Side chain replacements in a minibinder for I-CvuI

The starting design is a 63-residue minibinder that lays two helices against strands and loops of its target, the DNA endonuclease I-CvuI from Trebouxiophyceae.

Target sequence: MQPTNFHDQLKFAWLAGFVDADGCINAQIVSREDYLLKYQVRVSLTVFQSTTRHFILLDIQKILGCGTVRKRNDGMSEFCVVGGTSLQTTLEKLLPYLQLKRAQAKLVLQIIKKLPNTKDPSVLMEAALLADKVGLLTDGKKRTILAENVRECLKKLGHVV

Starting binder: MSPEEEKAEFLRMVQEANDELVNAAYDEMERRGLLDGSPEEQEAVVDEVEARLREKYPNYLPQ

Predicted structure:
Amino acid sequence: MQPTNFHDQLKFAWLAGFVDADGCINAQIVSREDYLLKYQVRVSLTVFQSTTRHFILLDIQKILGCGTVRKRNDGMSEFCVVGGTSLQTTLEKLLPYLQLKRAQAKLVLQIIKKLPNTKDPSVLMEAALLADKVGLLTDGKKRTILAENVRECLKKLGHVV
Amino acid sequence: MSPEEEKAEFLRMVQEANDELVNAAYDEMERRGLLDGSPEEQEAVVDEVEARLREKYPNYLPQ
């Protein structure tokens, strides 16, 4: 949905610039030994900034109307949105204005659609494959759990995937 | 290590520390049945988890 208010368009375009420059739109596969299917896909958005510019993250929080902001002890500050429900609305607002991370946003929105049904092995497998695609587009992150690890586990558990 | 490699390594370390908050928030959301909760409910969990991490690990996630 595109805002009809030019003022809102300027705010979201400005914000998308920060996400493109200093943001991480992420999906990761996490081991859950207590799950029947052993894996979960987790989604988040983080915007990093030097603490000397902490006020920018507070502005982002006000514009979006959501998210948490914190100072770290390493000279960085973070704006963070965690979870599929929280992230869906945020990414839908930013998507028209993202230039560098639009593909990651689209992939994460696809994952979010699948998250309610990941007790189904085929749906979990689809979410894991999408998370791998996000990983290929995300610089600097080390990933130890890939979709193939999920596939191997699901096959050992007796599922066709 | 080149300056470009040093910057990339620093950012990787920053992102890895952020992953710890994200994972702790997910664990708590699930414990409360809020993985499909409202955005307001999920945000409240992140705020509470961050406060607990600061209390437990005061040198890791400052105010």

On the binder's first helix, V14, Q15 and N18 gather around the target's F48, while N23, Y26 and D27 meet its R42. The second helix runs past target residues 66 to 70, T85 and S86. All structures here are modeled, and every effect on binding is a prediction, not a measurement. Replacements are always in the binder, and the partners they touch belong to the target.

Step 1. N to D at position 23 replaces an amide that hydrogen-bonds to R42. Carrying it, the binder is predicted to attach about as firmly as before. D23 forms a salt bridge with R42, whose benefit may be offset by the cost of shedding water. The starting design remains the baseline, the best design so far, on which each step builds.

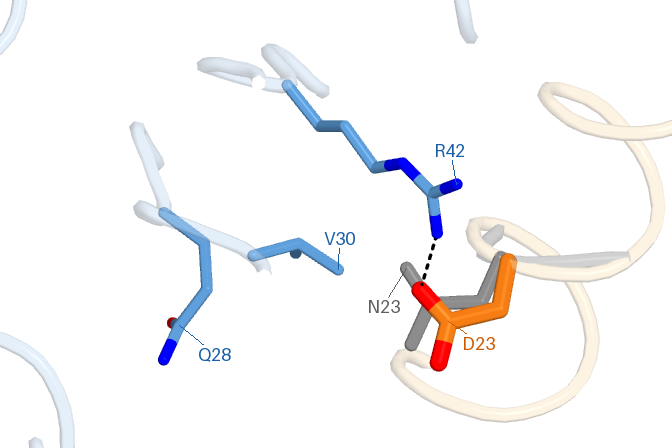
N to D at position 23, with the old side chain gray, the new one orange, and target Q28, V30 and R42 blue. Each close-up shows one of several predicted models, with close polar atoms joined by dashes; a bond that most other predictions lack is treated as absent in the text.

Step 2. N to E at position 23 and M to W at position 29 replace residues touching R42 and V82, respectively. The binder bearing both is expected to engage the target far less tightly than the baseline does. No reliable pose emerges to explain why, though the larger side chains may fit poorly.

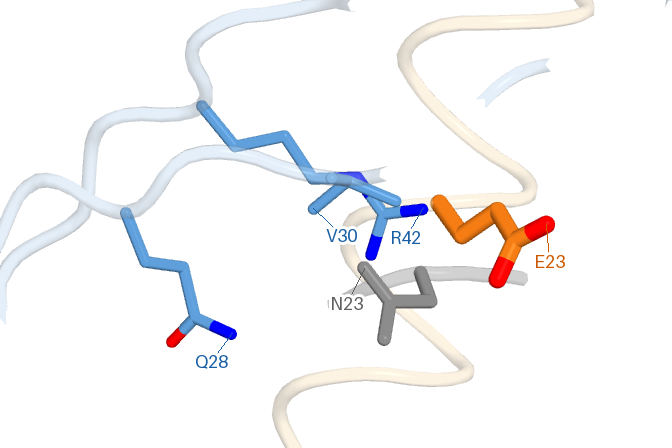
N to E at position 23, near target Q28, V30 and R42.

Step 3. L to D at position 21 changes a residue packed against R70, and N to Y at position 23 changes the hydrogen-bond partner of R42. Predicted affinity falls far below the baseline's. The binder cannot be placed with confidence, and either the new charge or the bulky ring could be responsible.

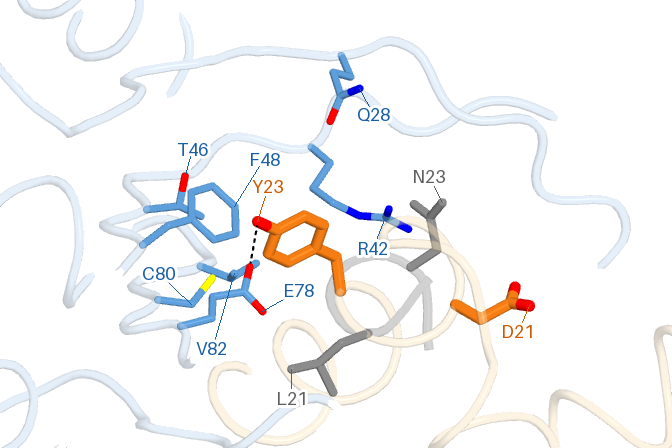
L to D at position 21 and N to Y at position 23, with target residues including R42, E78 and V82.

Step 4. F to Y at position 10 alters a ring resting on M76, while G to E at position 37 alters a loop residue whose backbone hydrogen-bonds to T85. In the model, this variant leaves the binder less able to bind. Neither new residue holds a steady contact, and P39, Q42 and V46 each lose an interaction. Glycine's flexibility may help seat the second helix, though its role is not isolated.

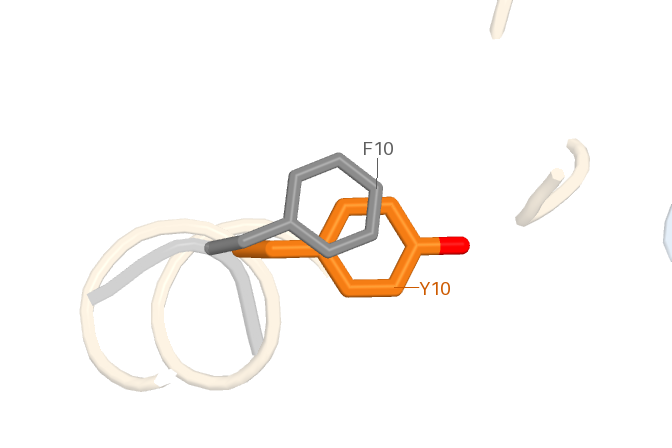
F to Y at position 10, with the old binder overlaid on the new pose and no target residue close enough to draw.

Step 5. E to K at position 16 reverses the charge of a residue with no lasting target contact. Following this replacement, the complex is predicted to be about equally stable. K16 finds no steady partner either, which probably explains the indifference. The baseline is unchanged.

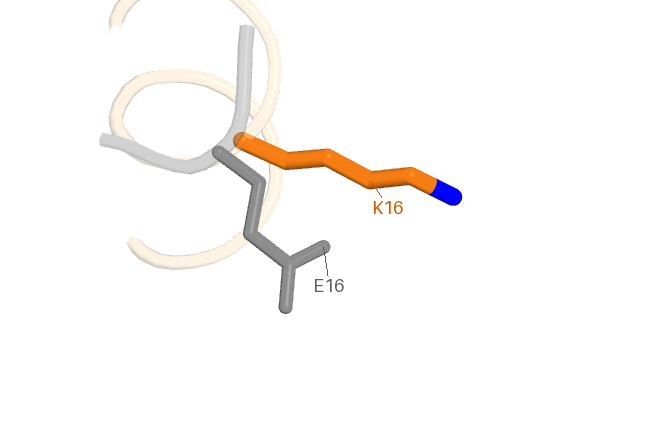
E to K at position 16, with no target residue within drawing range.

Step 6. Q to F at position 42 replaces a residue hydrogen-bonded to the side chain and backbone of S86. From what the model says, this likely diminishes binding greatly. There is no trustworthy pose, but phenylalanine cannot make those bonds, and its ring plausibly suits this polar spot poorly.

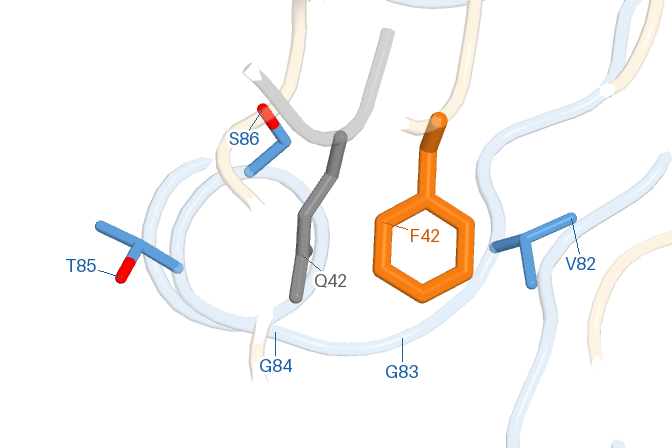
Q to F at position 42, beside target residues V82 through S86.

Step 7. Q to Y at position 15 changes a residue lying against F48 and K141, and D to P at position 47 changes one that only grazes T68. Carrying both, the binder is predicted to attach more firmly, and this becomes the baseline. Y15 rests on F48, and P47 packs against T68. Aromatic contact or proline's compact nonpolar ring could supply the gain, even though proline usually strains a helix.

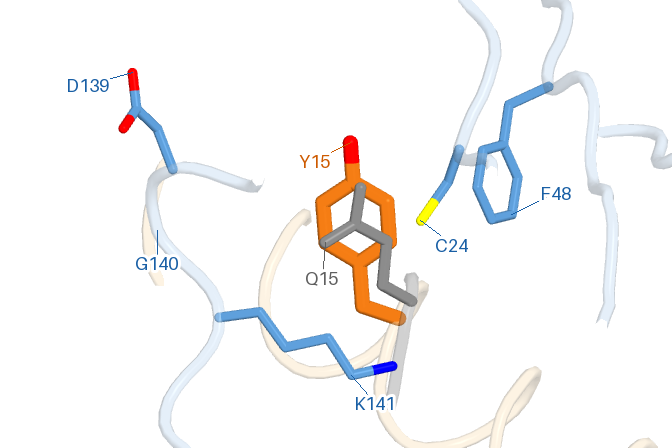
Q to Y at position 15, with target residues including F48 and K141.

Step 8. The replacements are N to Q at position 18, N to A at position 23 and E to Q at position 43. N18 hydrogen-bonds to T46 and E78, N23 to R42, and E43 to the G67 backbone. The binder bearing them is expected to engage the target far less tightly than the baseline does. Disrupted hydrogen bonding is a plausible cause, but no dependable pose is available to confirm it.

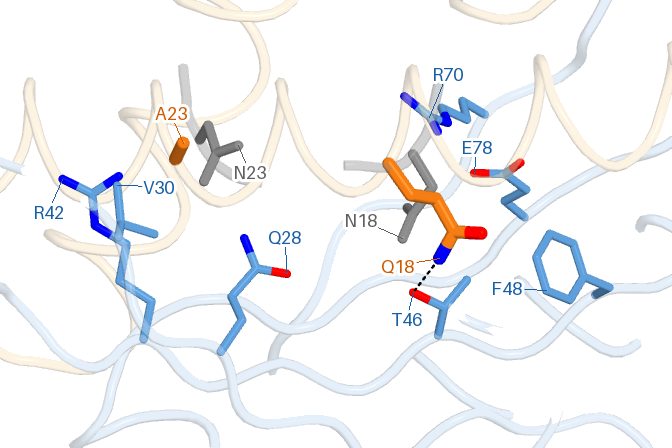
N to Q at position 18 and N to A at position 23, with target residues including R42, T46 and E78.

Step 9. Y to Q at position 15, N to D at position 23 and E to S at position 43 change the partners of F48, R42 and the C66–G67 loop, respectively. Computed affinity roughly matches that of the baseline, which is kept. Q15 only brushes F48 and K141, D23 forms a salt bridge with R42, and S43 preserves the bond to the G67 backbone. Small gains and losses may cancel.

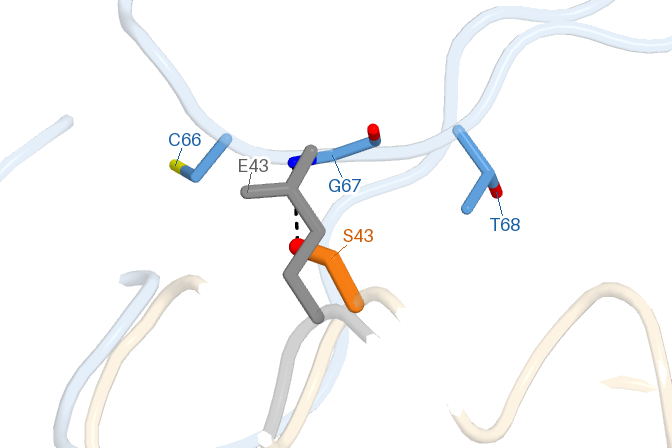
E to S at position 43, beside target C66, G67 and T68.

Step 10. N to W at position 18 enlarges a residue set among T46, F48 and E78, and Y to W at position 26 enlarges one lying on R42, V82 and G83. This variant is predicted to leave the binder less able to bind. W18 reaches C24, N26 and K141 but loses the E78 bond, while W26 keeps the tyrosine's contacts. Binder residues Q42 and E43 lose interactions, so the bulk may unsettle the second helix.

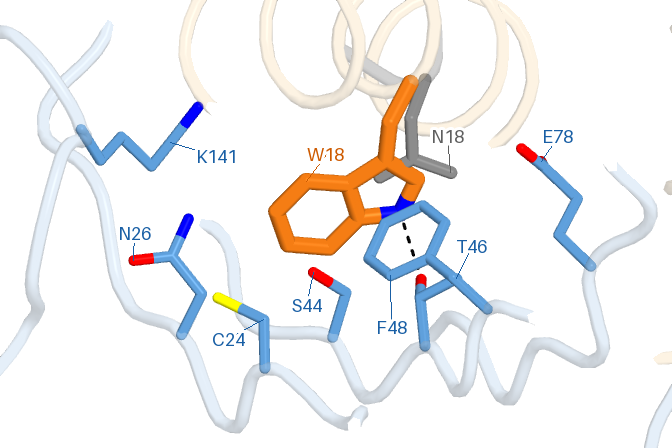
N to W at position 18, with target residues including T46, F48, E78 and K141.

Step 11. V to I at position 46 adds a carbon to a side chain nestled against T68 and V82. Following this replacement, the modeled complex is more stable, and I46 joins the baseline. Its partners are the same, so the contacts alone do not explain the gain. Isoleucine may simply fill the space better.

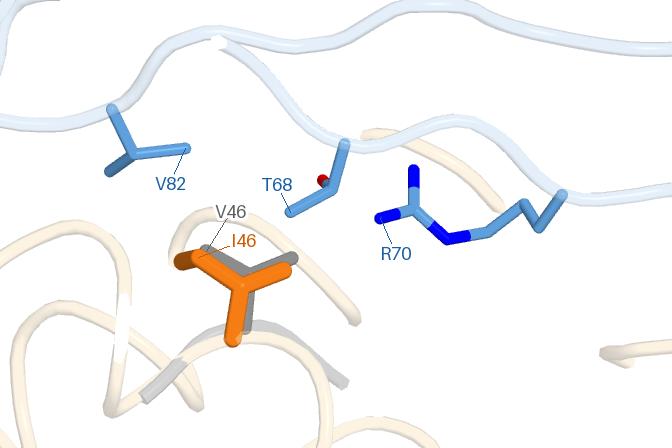
V to I at position 46, near target T68, R70 and V82.

Step 12. This step combines D to P at position 19, G to A at position 37 and Y to L at position 60. D19 forms a salt bridge with K141, the G37 backbone bonds to T85, and Y60 skims R72. From what the model says, the combination likely weakens binding sharply. The pose is uncertain, and proline distorting the first helix is only one possible cause.

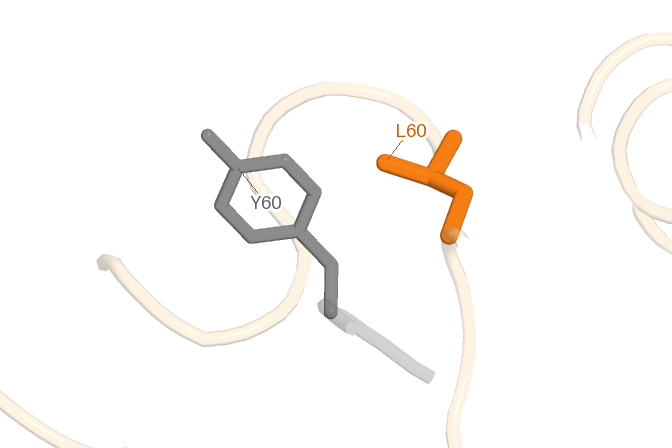
Y to L at position 60, with the variant overlaid on the earlier pose and no target residue close enough to draw.

Step 13. D to G at position 19 removes the side chain paired with K141. Carrying it, the binder is expected to attach far less firmly. G19 makes no steady contact. Both the missing salt bridge and glycine's poor support for a helix could contribute.

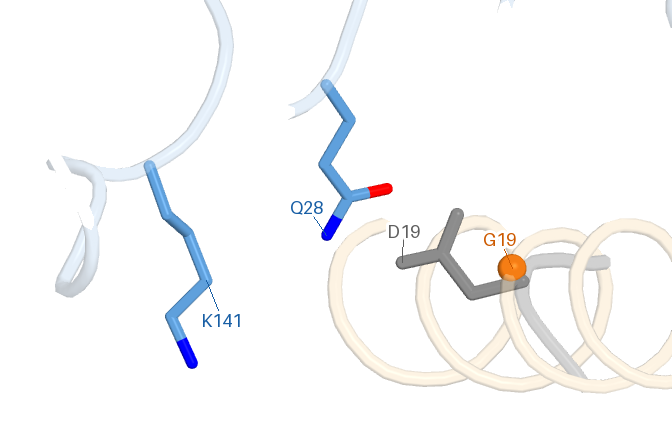
D to G at position 19, near target Q28 and K141.

Step 14. N to E at position 18 changes the hydrogen-bond partner of T46 and E78, and M to L at position 29 changes a residue resting on V82. The binder bearing both is predicted to engage the target far less tightly than the baseline does. In a shifted pose, E18 bonds to T46 and pairs with K141 but lies near the similarly charged E78. L29 scarcely reaches V82, Y15 leaves F48, and V22 leaves V82. Lost packing may compound the repulsion.

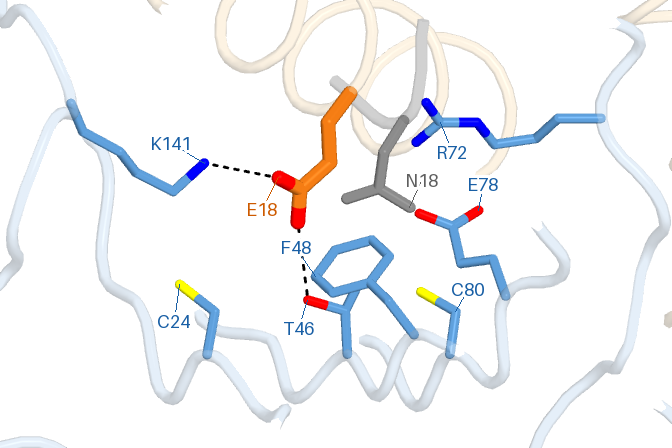
N to E at position 18, with target residues including T46, F48, E78 and K141.

Step 15. The replacements are Y to Q at position 15, N to E at position 18 and V to K at position 22. In the baseline, Y15 lies against F48 and K141, N18 bonds to T46 and E78, and V22 touches S44 and V82. Predicted affinity rises greatly, making this the baseline. The binder shifts: Q15 hydrogen-bonds to R72, E18 forms a salt bridge with R70, and K22 has no steady partner. Binder V14 moves from F48 to D74, and the L35 backbone bonds to that of G83. E18 remains near E78, as in step 14, so the gain probably reflects the new seating as a whole.

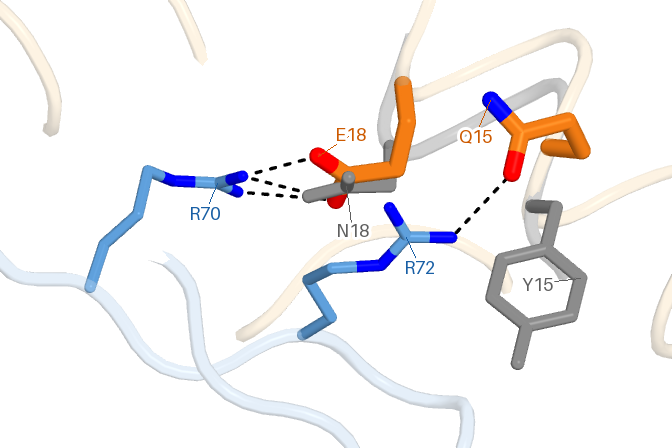
Y to Q at position 15 and N to E at position 18, near target R70 and R72, with the old binder overlaid on the new pose.

Step 16. L to T at position 35 and D to F at position 36 alter the loop between the binder's helices. L35 shares a backbone bond with G83, while D36 hydrogen-bonds to the backbone of G84, T85 and S86 and to the S86 side chain. In the model, this variant leaves the binder far less able to bind, and it is not kept. The T35 backbone bonds to G84, and F36 reaches I112, L115 and P116. That nonpolar packing probably cannot repay the loss of an aspartate, which is well suited to capping the start of a target helix.

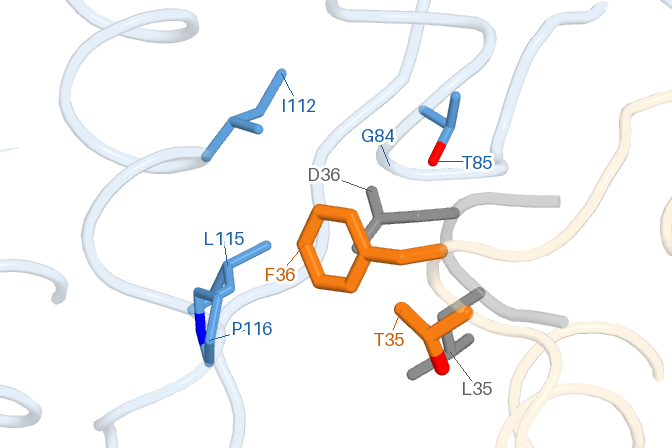
L to T at position 35 and D to F at position 36, near target G84, T85, I112, L115 and P116, with the old binder overlaid on the new pose.

The best design comes from step 15 and is predicted to bind far better than the start, with a confidently modeled interface. It carries E18, K22, I46 and P47, with position 15 back to its original glutamine.

Final binder: MSPEEEKAEFLRMVQEAEDELKNAAYDEMERRGLLDGSPEEQEAVIPEVEARLREKYPNYLPQ

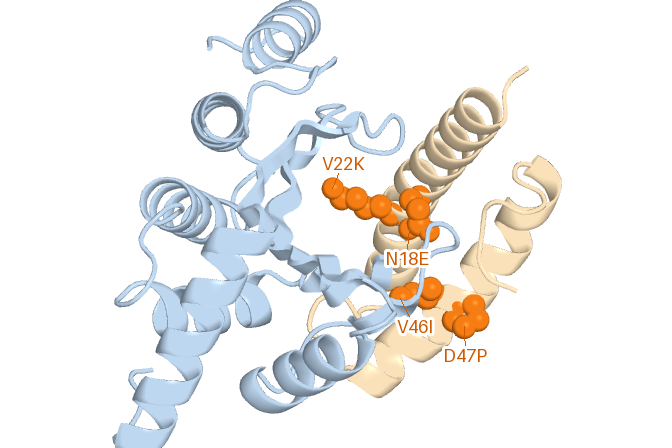
The whole final complex, with the target pale blue, the binder pale orange, and side chains that differ from the start as orange spheres.

The predictions favor a binder that answers this target's arginines with acidic side chains: E18 and E50 for R70, D27 for R42, and E30 for R32. Amides at binder positions 15 and 23 add hydrogen bonds to R72 and R42. The target's G83 to S86 stretch suits backbone pairing from position 35 and a small acidic residue at 36, while binder E43 bonds to Q61 and the V69 backbone. For packing, the favored design places an aromatic ring at 26 against R42 and V82, and isoleucine at 46 against T68 and R70.

The predictions argue against phenylalanine at 42 and glycine at 19, although both are tested only before the pose shifts. Large aromatics at 18, 23, 29 and 36 also look unfavorable, with less certainty because each comes with another replacement. Overall, the models prefer matched charges, preserved hydrogen bonds and modest changes in packing over added bulk.